The target is the ribosomal silencing factor RsfS from Clostridium sp. 'deep sea'.

Target sequence: MLQIKERALKAIEYAQEKKANRPVLMDLRKLTAMTDYFVILSATNTKQVEAIAEHISKSFKDNDELLATTIERDKECNWILLDYADFIVHVFNDKARDYYDLERLWSDAEITEVL

Starting nanobody, numbered sequentially along the chain: QVQLVESGGGPVEAGGSLRLSCAASGRTDDILLMAWFRQAPGKEREFLSVLLWLSGVASIADSVKGRFTMSRDPAKITVYLQMNGLKPEDTAVYYCAATDRSFDGGTVRAGDFDDWGQGTQVTVSS

A model of the two together, with the target as the first chain:
């Protein structure tokens, strides 16, 4: 079984298979007990947001026997959230990511850009 | 606009517990963050906790860490503040707040929030 950080990084690998952009890992362990990491990902439009989120969910289920505890979305699917408890994946379209700016909201988190 | 209504305040003895509720209504689809603040007489509003609505992930101010926790019920569009180990120093009016925009989370200020409830009084007796 992978460490939590390794599973969060695997979410990024799955997302990149569907051309997700600007992947970021945020380490929240010093800021909250509720989760260890945020994964922040970008897409160019809402169809791609949905495609990336669906691919991550299916890949974790098929390859890792890992299911999200919840999947949430905003009304327009500009932002889809996959809750894996120990890490949370956020898939945004570009404009929503820049507007909500979760990196600034949790500015004390250690942030790793993943190439 | 989001309308916020706090409830659950009241008198409690030191060492006791209370659970505050804040129900949101109106334009709730746009809520990004919800927060709890408190204000003792003659003091400025003090930040207690902020929650990212879509995820339910919350952070808590150092001053109440370990005693207070924030949570949500998305079906009721409600946030809660669970307060344990209450002290006379916790006596204040407790306010719920909401915003649809982000800010620098290293310093959370009352001015970062657009919508406020009327508050609920918590009085902790010794």
């Amino acid at each position: 079984m992978l460490q939590i950080k390794e599973r969060a990084l695997k979410a990024i690998e799955y997302a990149q298979e569907k051309k997700a952009n600007r992947p970021v890992l945020m380490d929240l362990r010093k800021l909250t007990a509720m989760t260890d990491y945020f994964v922040i990902l970008s897409a160019t439009n809402t169809k791609q947001v949905e495609a990336i989120a669906e691919h991550i969910s299916k890949s974790f289920k098929d390859n890792d026997e890992l299911l999200a505890t919840t999947i949430e979305r905003d009304k327009e699917c500009n932002w889809i959230l996959l809750d894996y408890a120990d890490f949370i994946v956020h898939v945004f379209n570009d404009k929503a990511r820049d507007y909500y700016d979760l990196e600034r909201l949790w500015s004390d988190a250690e942030i790793t850009e993943v190439l | 606009q989001v309308q916020l209504v706090e409830s659950g305040g009241g008198p409690v003895e030191a060492g006791g517990s209370l659970r505050l509720s804040c129900a949101a209504s109106g334009r709730t689809d746009d809520i990004l963050l919800m927060a709890w603040f408190r204000q003792a007489p003659g003091k400025e509003r003090e930040f207690l906790s902020v929650l990212l609505w879509l995820s339910g992930v919350a952070s808590i101010a150092d001053s109440v860490k370990g005693r207070f926790t924030m949570s949500r019920d998305p079906a009721k569009i409600t946030v809660y503040l669970q307060m344990n180990g209450l002290k006379p120093e916790d006596t204040a009016v407790y306010y719920c707040a909401a915003t649809d925009r982000s800010f620098d989370g290293g310093t959370v200020r009352a001015g970062d929030f657009d919508d406020w409830g009327q508050g609920t009084q918590v009085t902790v007796s010794s």

Every effect reported here rests on a model's assessment of a predicted interface, so structures and outcomes alike are computed rather than measured.

## Variant 1

The binder mutations Gly56Ser and Phe103Tyr are together computed to be strongly unfavorable. In the starting design, Gly56 in CDR2 only grazes target Met34, while Phe103 in CDR3 rests against target Leu105. The variant has no reliable placement on the target. An added hydroxyl may suit that hydrophobic contact poorly, but its effect cannot be separated from that of the serine.

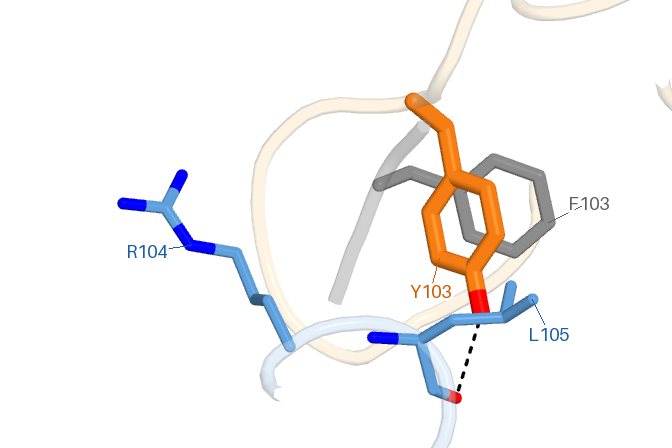
Phe103Tyr near target Arg104 and Leu105, with the old side chain in gray, the new one in orange and target residues in blue. In every panel, a dashed line is a polar contact in that particular model; only those that persist from model to model count as bonds in the text.

## Variant 2

Asp29Glu with Phe103Leu comes out far behind in the prediction. Asp29 in CDR1 originally just brushes target Lys75, and glutamate preserves its charge. Leucine keeps position 103 hydrophobic but removes the ring that meets target Leu105. The modelled complex is too uncertain to show new contacts.

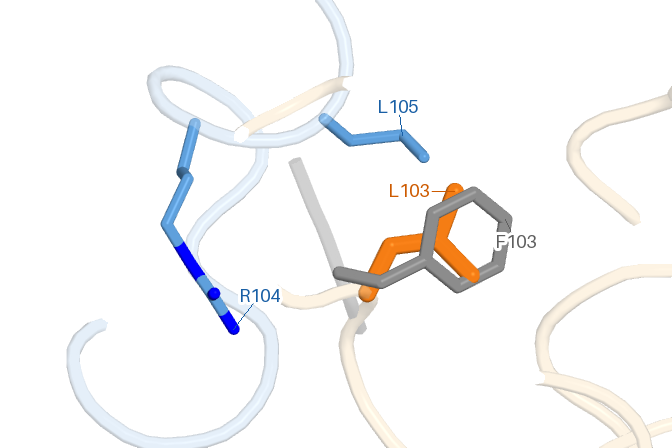
Phe103Leu superimposed on the earlier pose, beside target Arg104 and Leu105.

## Variant 3

Pairing Leu33Ala with Phe103Val is computed to be highly unfavorable. Both original side chains lie against target Leu105, and both replacements are smaller. No dependable pose results, plausibly because that leucine loses cover from CDR1 and CDR3 at once.

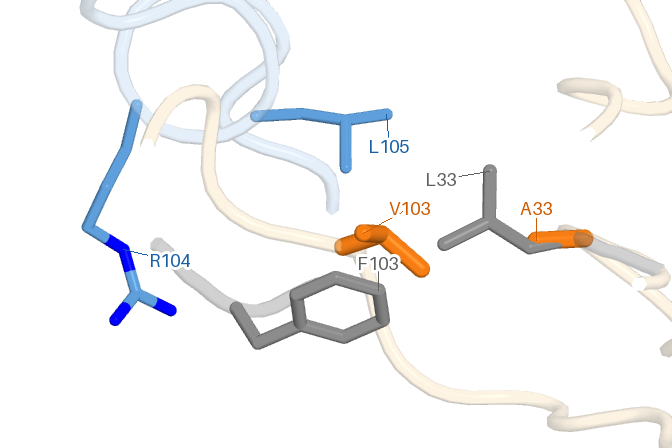
Leu33Ala and Phe103Val laid onto the earlier pose, with target Arg104 and Leu105.

## Variant 4

With Leu52Glu and Phe103Asp, the binder falls far behind in the prediction. Leu52 in CDR2 originally sits among target Phe38, Trp79, Leu102 and Trp106. Each mutation puts a carboxylate at a hydrophobic contact, and the cost of stripping water from such charges may explain why no convincing complex emerges.

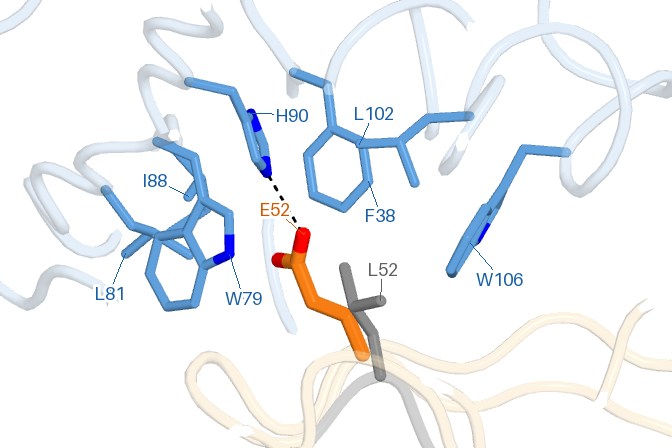
Leu52Glu among target residues including Phe38, Trp79, Leu102 and Trp106.

## Variant 5

The combination of Ser55Arg and Phe103Leu is computed to be very unfavorable. Ser55 in CDR2 starts out lightly touching target Leu81, Asp83 and Ile88. Arginine could reach the aspartate or crowd the site, but without a trustworthy pose neither can be assessed, and Phe103Leu confounds the comparison.

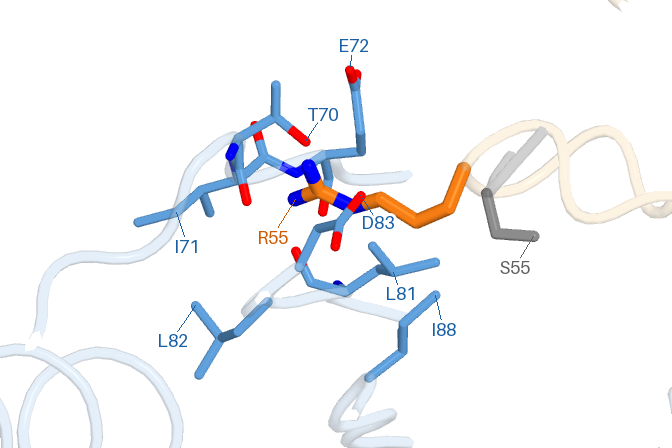
Ser55Arg overlaid on the earlier pose, near target Glu72, Leu81, Asp83 and Ile88.

## Variant 6

Ser55Asn plus Asp104Asn comes out behind in the prediction by a wide margin. Binder Asp104 originally hydrogen-bonds to target Ser107, whereas the variant cannot be placed with confidence, even with Phe103 intact. A weaker hydrogen bond from the neutral amide, a poor fit at position 55, or both could be responsible.

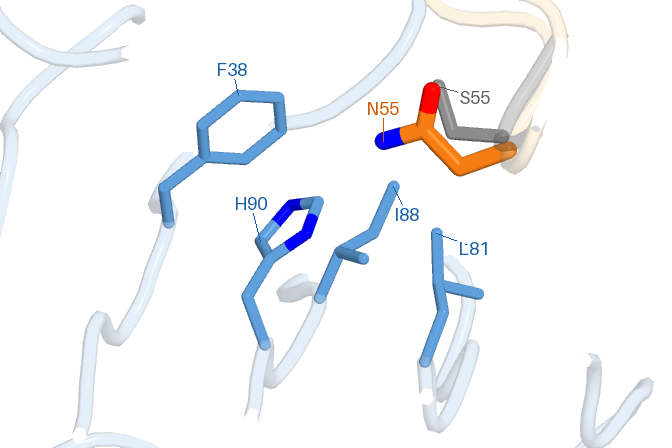
Ser55Asn with target Phe38, Leu81, Ile88 and His90.

## Variant 7

On its own, Phe103Leu is computed to be strongly unfavorable. The pose again becomes uncertain, suggesting that the starting design depends on the broad phenyl ring to cover target Leu105. This mutation alone could account for variants 2 and 5. The starting sequence remains the working design.

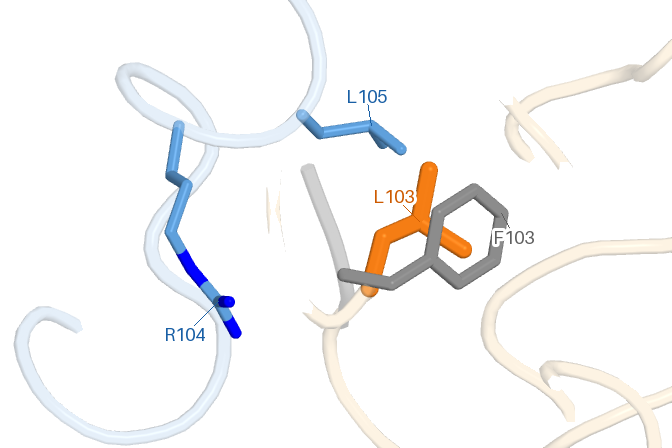
Phe103Leu placed on the earlier pose, next to target Arg104 and Leu105.

## Variant 8

Leu32Phe, in CDR1, comes out ahead in the prediction. The leucine contacts target Trp79 and Tyr100; phenylalanine keeps both and also reaches target Leu102 and Leu105. The larger ring appears to fill this aromatic and aliphatic patch more completely, outweighing the loss of a backbone hydrogen bond between binder Ser102 and target Arg104. Leu32Phe enters the working design.

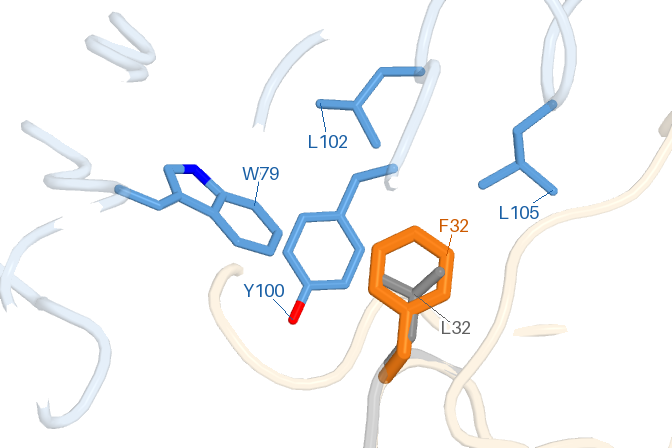
Leu32Phe with target Trp79, Tyr100, Leu102 and Leu105.

## Variant 9

Adding Leu52Ser and Thr107Glu is computed to be highly unfavorable. Thr107 in CDR3 has no persistent target contact, while Leu52 occupies the hydrophobic cluster around target Phe38 and Trp106. A small polar serine there is the likelier reason that no reliable pose remains, although the mutations are not tested separately.

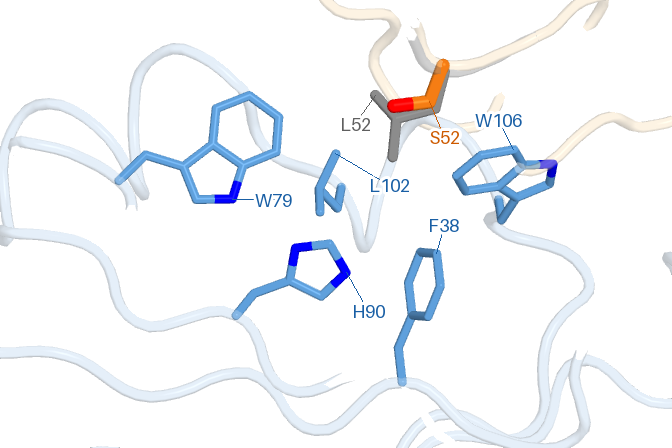
Leu52Ser superimposed on the earlier pose, among target Phe38, Trp79, His90, Leu102 and Trp106.

## Variant 10

Ser55Asp and Gly105Leu together come out ahead of the working design in the prediction. Where Ser55 skims target Leu81 and Ile88, Asp55 lies against target His90, a plausible polar partner. Gly105 makes backbone hydrogen bonds with target Arg104 and Leu105. Its replacement keeps the second bond and adds side-chain packing against target Leu105 and Trp106, which glycine cannot supply.

The pose also shifts. Binder Phe32 gains target Tyr99 but leaves Trp79 and Leu102, binder Leu54 gains target Phe92, and target Leu105 exchanges its contact with binder Leu33 for one with Leu52. Neither mutation can be credited alone, and both are carried forward.

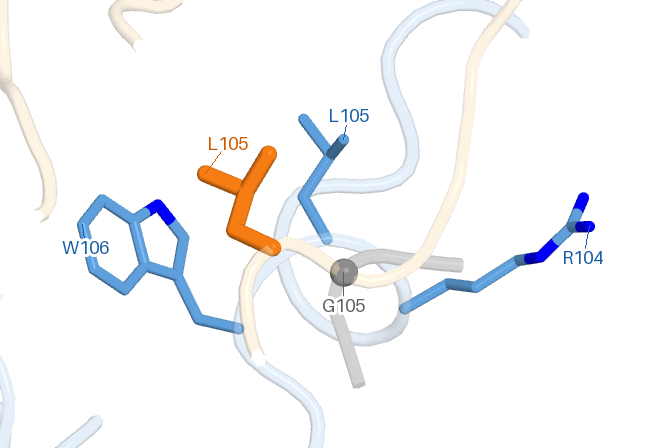
Binder Gly105Leu beside target Arg104, Leu105 and Trp106.

## Variant 11

In this new background, Phe103Leu comes out roughly level in the prediction. Either side chain only grazes target Leu105, although binder Phe32 loses its contact with that residue. The contrast with variant 7 suggests that the ring becomes dispensable once binder Leu52 and Leu105 cover the target leucine. The working design is unchanged.

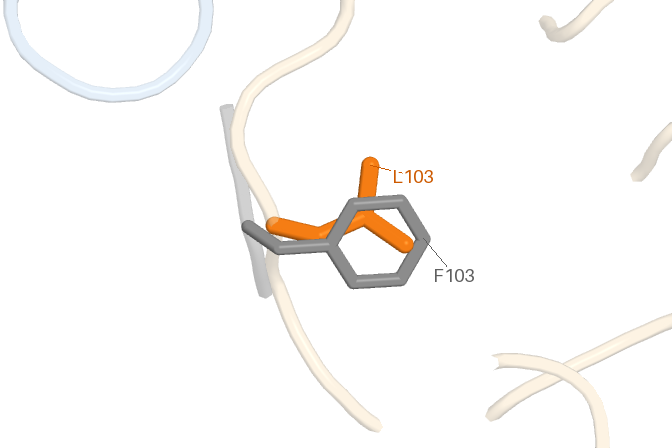
Phe103Leu, with no target residue close enough to be drawn.

## Variant 12

Asp104Thr is computed to be unfavorable. The aspartate hydrogen-bonds to target Ser107 while lying near the like charge of target Asp108. Threonine removes that repulsion but makes only glancing contact with target Arg104, Leu105 and Ser107, and binder Phe32 loses target Leu105. The hydrogen bond seems to be worth more than the relief of charge.

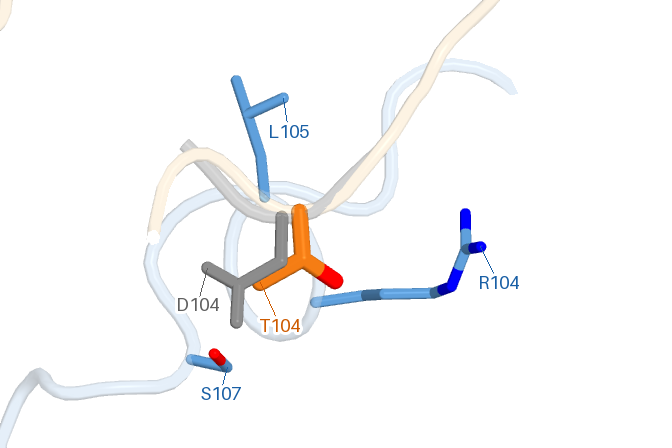
Asp104Thr with target Arg104, Leu105 and Ser107.

## Variant 13

Combining Phe103Leu with Asp104Thr leaves the variant behind in the prediction. Both new side chains merely brush the target around Arg104 and Leu105, and the bond to target Ser107 is again absent. Binder Phe32 keeps its contacts here, which points to the missing hydrogen bond as the shared cause.

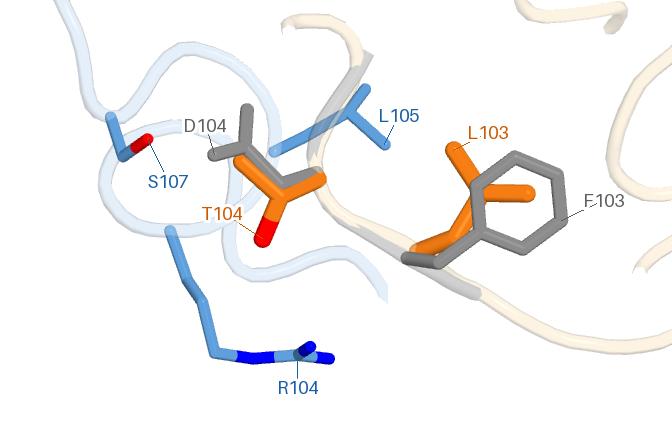
Phe103Leu and Asp104Thr near target Arg104, Leu105 and Ser107.

## Variant 14

Asp104Thr with Thr107Glu is computed to be unfavorable. Binder position 107 makes no lasting contact as either residue. Binder Asp55 gains a hydrogen bond to target His90, but this apparently does not offset losing the bond to target Ser107 and the contact between Phe32 and target Leu105. None of the Asp104Thr variants is retained.

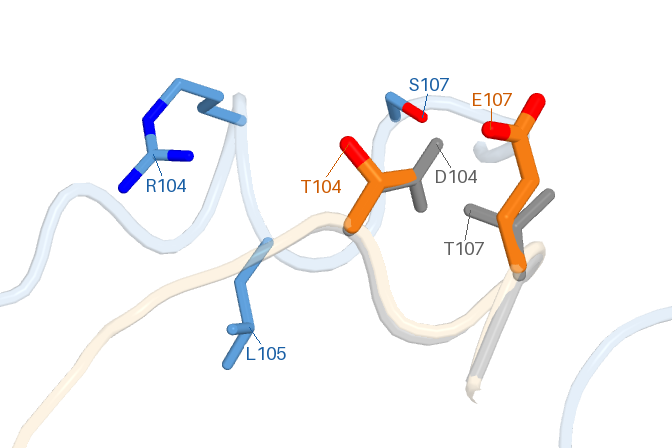
Asp104Thr and Thr107Glu, shown with target Arg104, Leu105 and Ser107.

## Variant 15

The pair Asp30Asn and Phe103Leu is computed to be about neutral. Position 30 in CDR1 has no stable target contact before or after, and position 103 stays at the fringe of target Leu105. Binder Phe32 loses that leucine, while binder Asp104 is no longer close to target Asp108; these changes may be minor or may cancel. Neither mutation is kept.

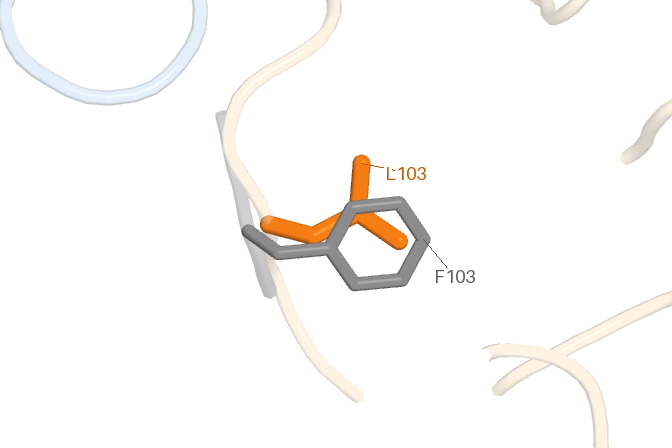
Phe103Leu, with no target residue within drawing range.

## The resulting design

The best design is variant 10, which carries Leu32Phe, Ser55Asp and Gly105Leu. It comes out far ahead of the starting nanobody in the prediction, with a confidently modelled interface.

Final sequence: QVQLVESGGGPVEAGGSLRLSCAASGRTDDIFLMAWFRQAPGKEREFLSVLLWLDGVASIADSVKGRFTMSRDPAKITVYLQMNGLKPEDTAVYYCAATDRSFDLGTVRAGDFDDWGQGTQVTVSS

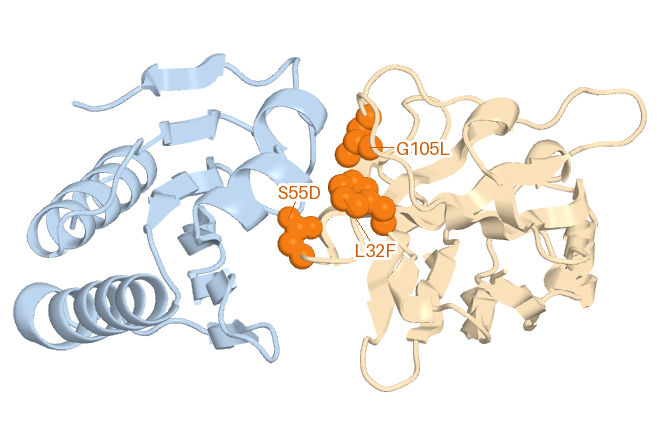
The whole final complex, with the target in pale blue, the binder in pale orange and side chains that differ from the start as orange spheres.

The predictions favor large hydrophobic side chains around target Leu105 and Trp106. Binder Phe32 spans target Tyr99, Tyr100 and Leu105, and the binder leucines at 52 and 105 converge on the same target leucine, the latter also meeting Trp106. In CDR2, Leu54 covers target Trp79, Phe92 and Tyr100, Val57 covers target Met34, Phe38 and Trp106, and Ser59 also lies against Trp106, although these three positions are untested by mutation.

Polar contacts complete the interface. Aspartate is favored over threonine at binder position 104, where it hydrogen-bonds to target Ser107, and Asp55 is accommodated beside target His90. Binder Ala58 makes a backbone hydrogen bond to target Thr32, and framework Arg72 forms a salt bridge with target Glu72.

The predictions argue against giving up the bond to target Ser107 and, on the evidence of paired mutations only, against polar or charged residues at binder position 52. Phe103 tolerates leucine only in the shifted pose, so they favor keeping that ring unless other hydrophobic side chains take over its place against target Leu105.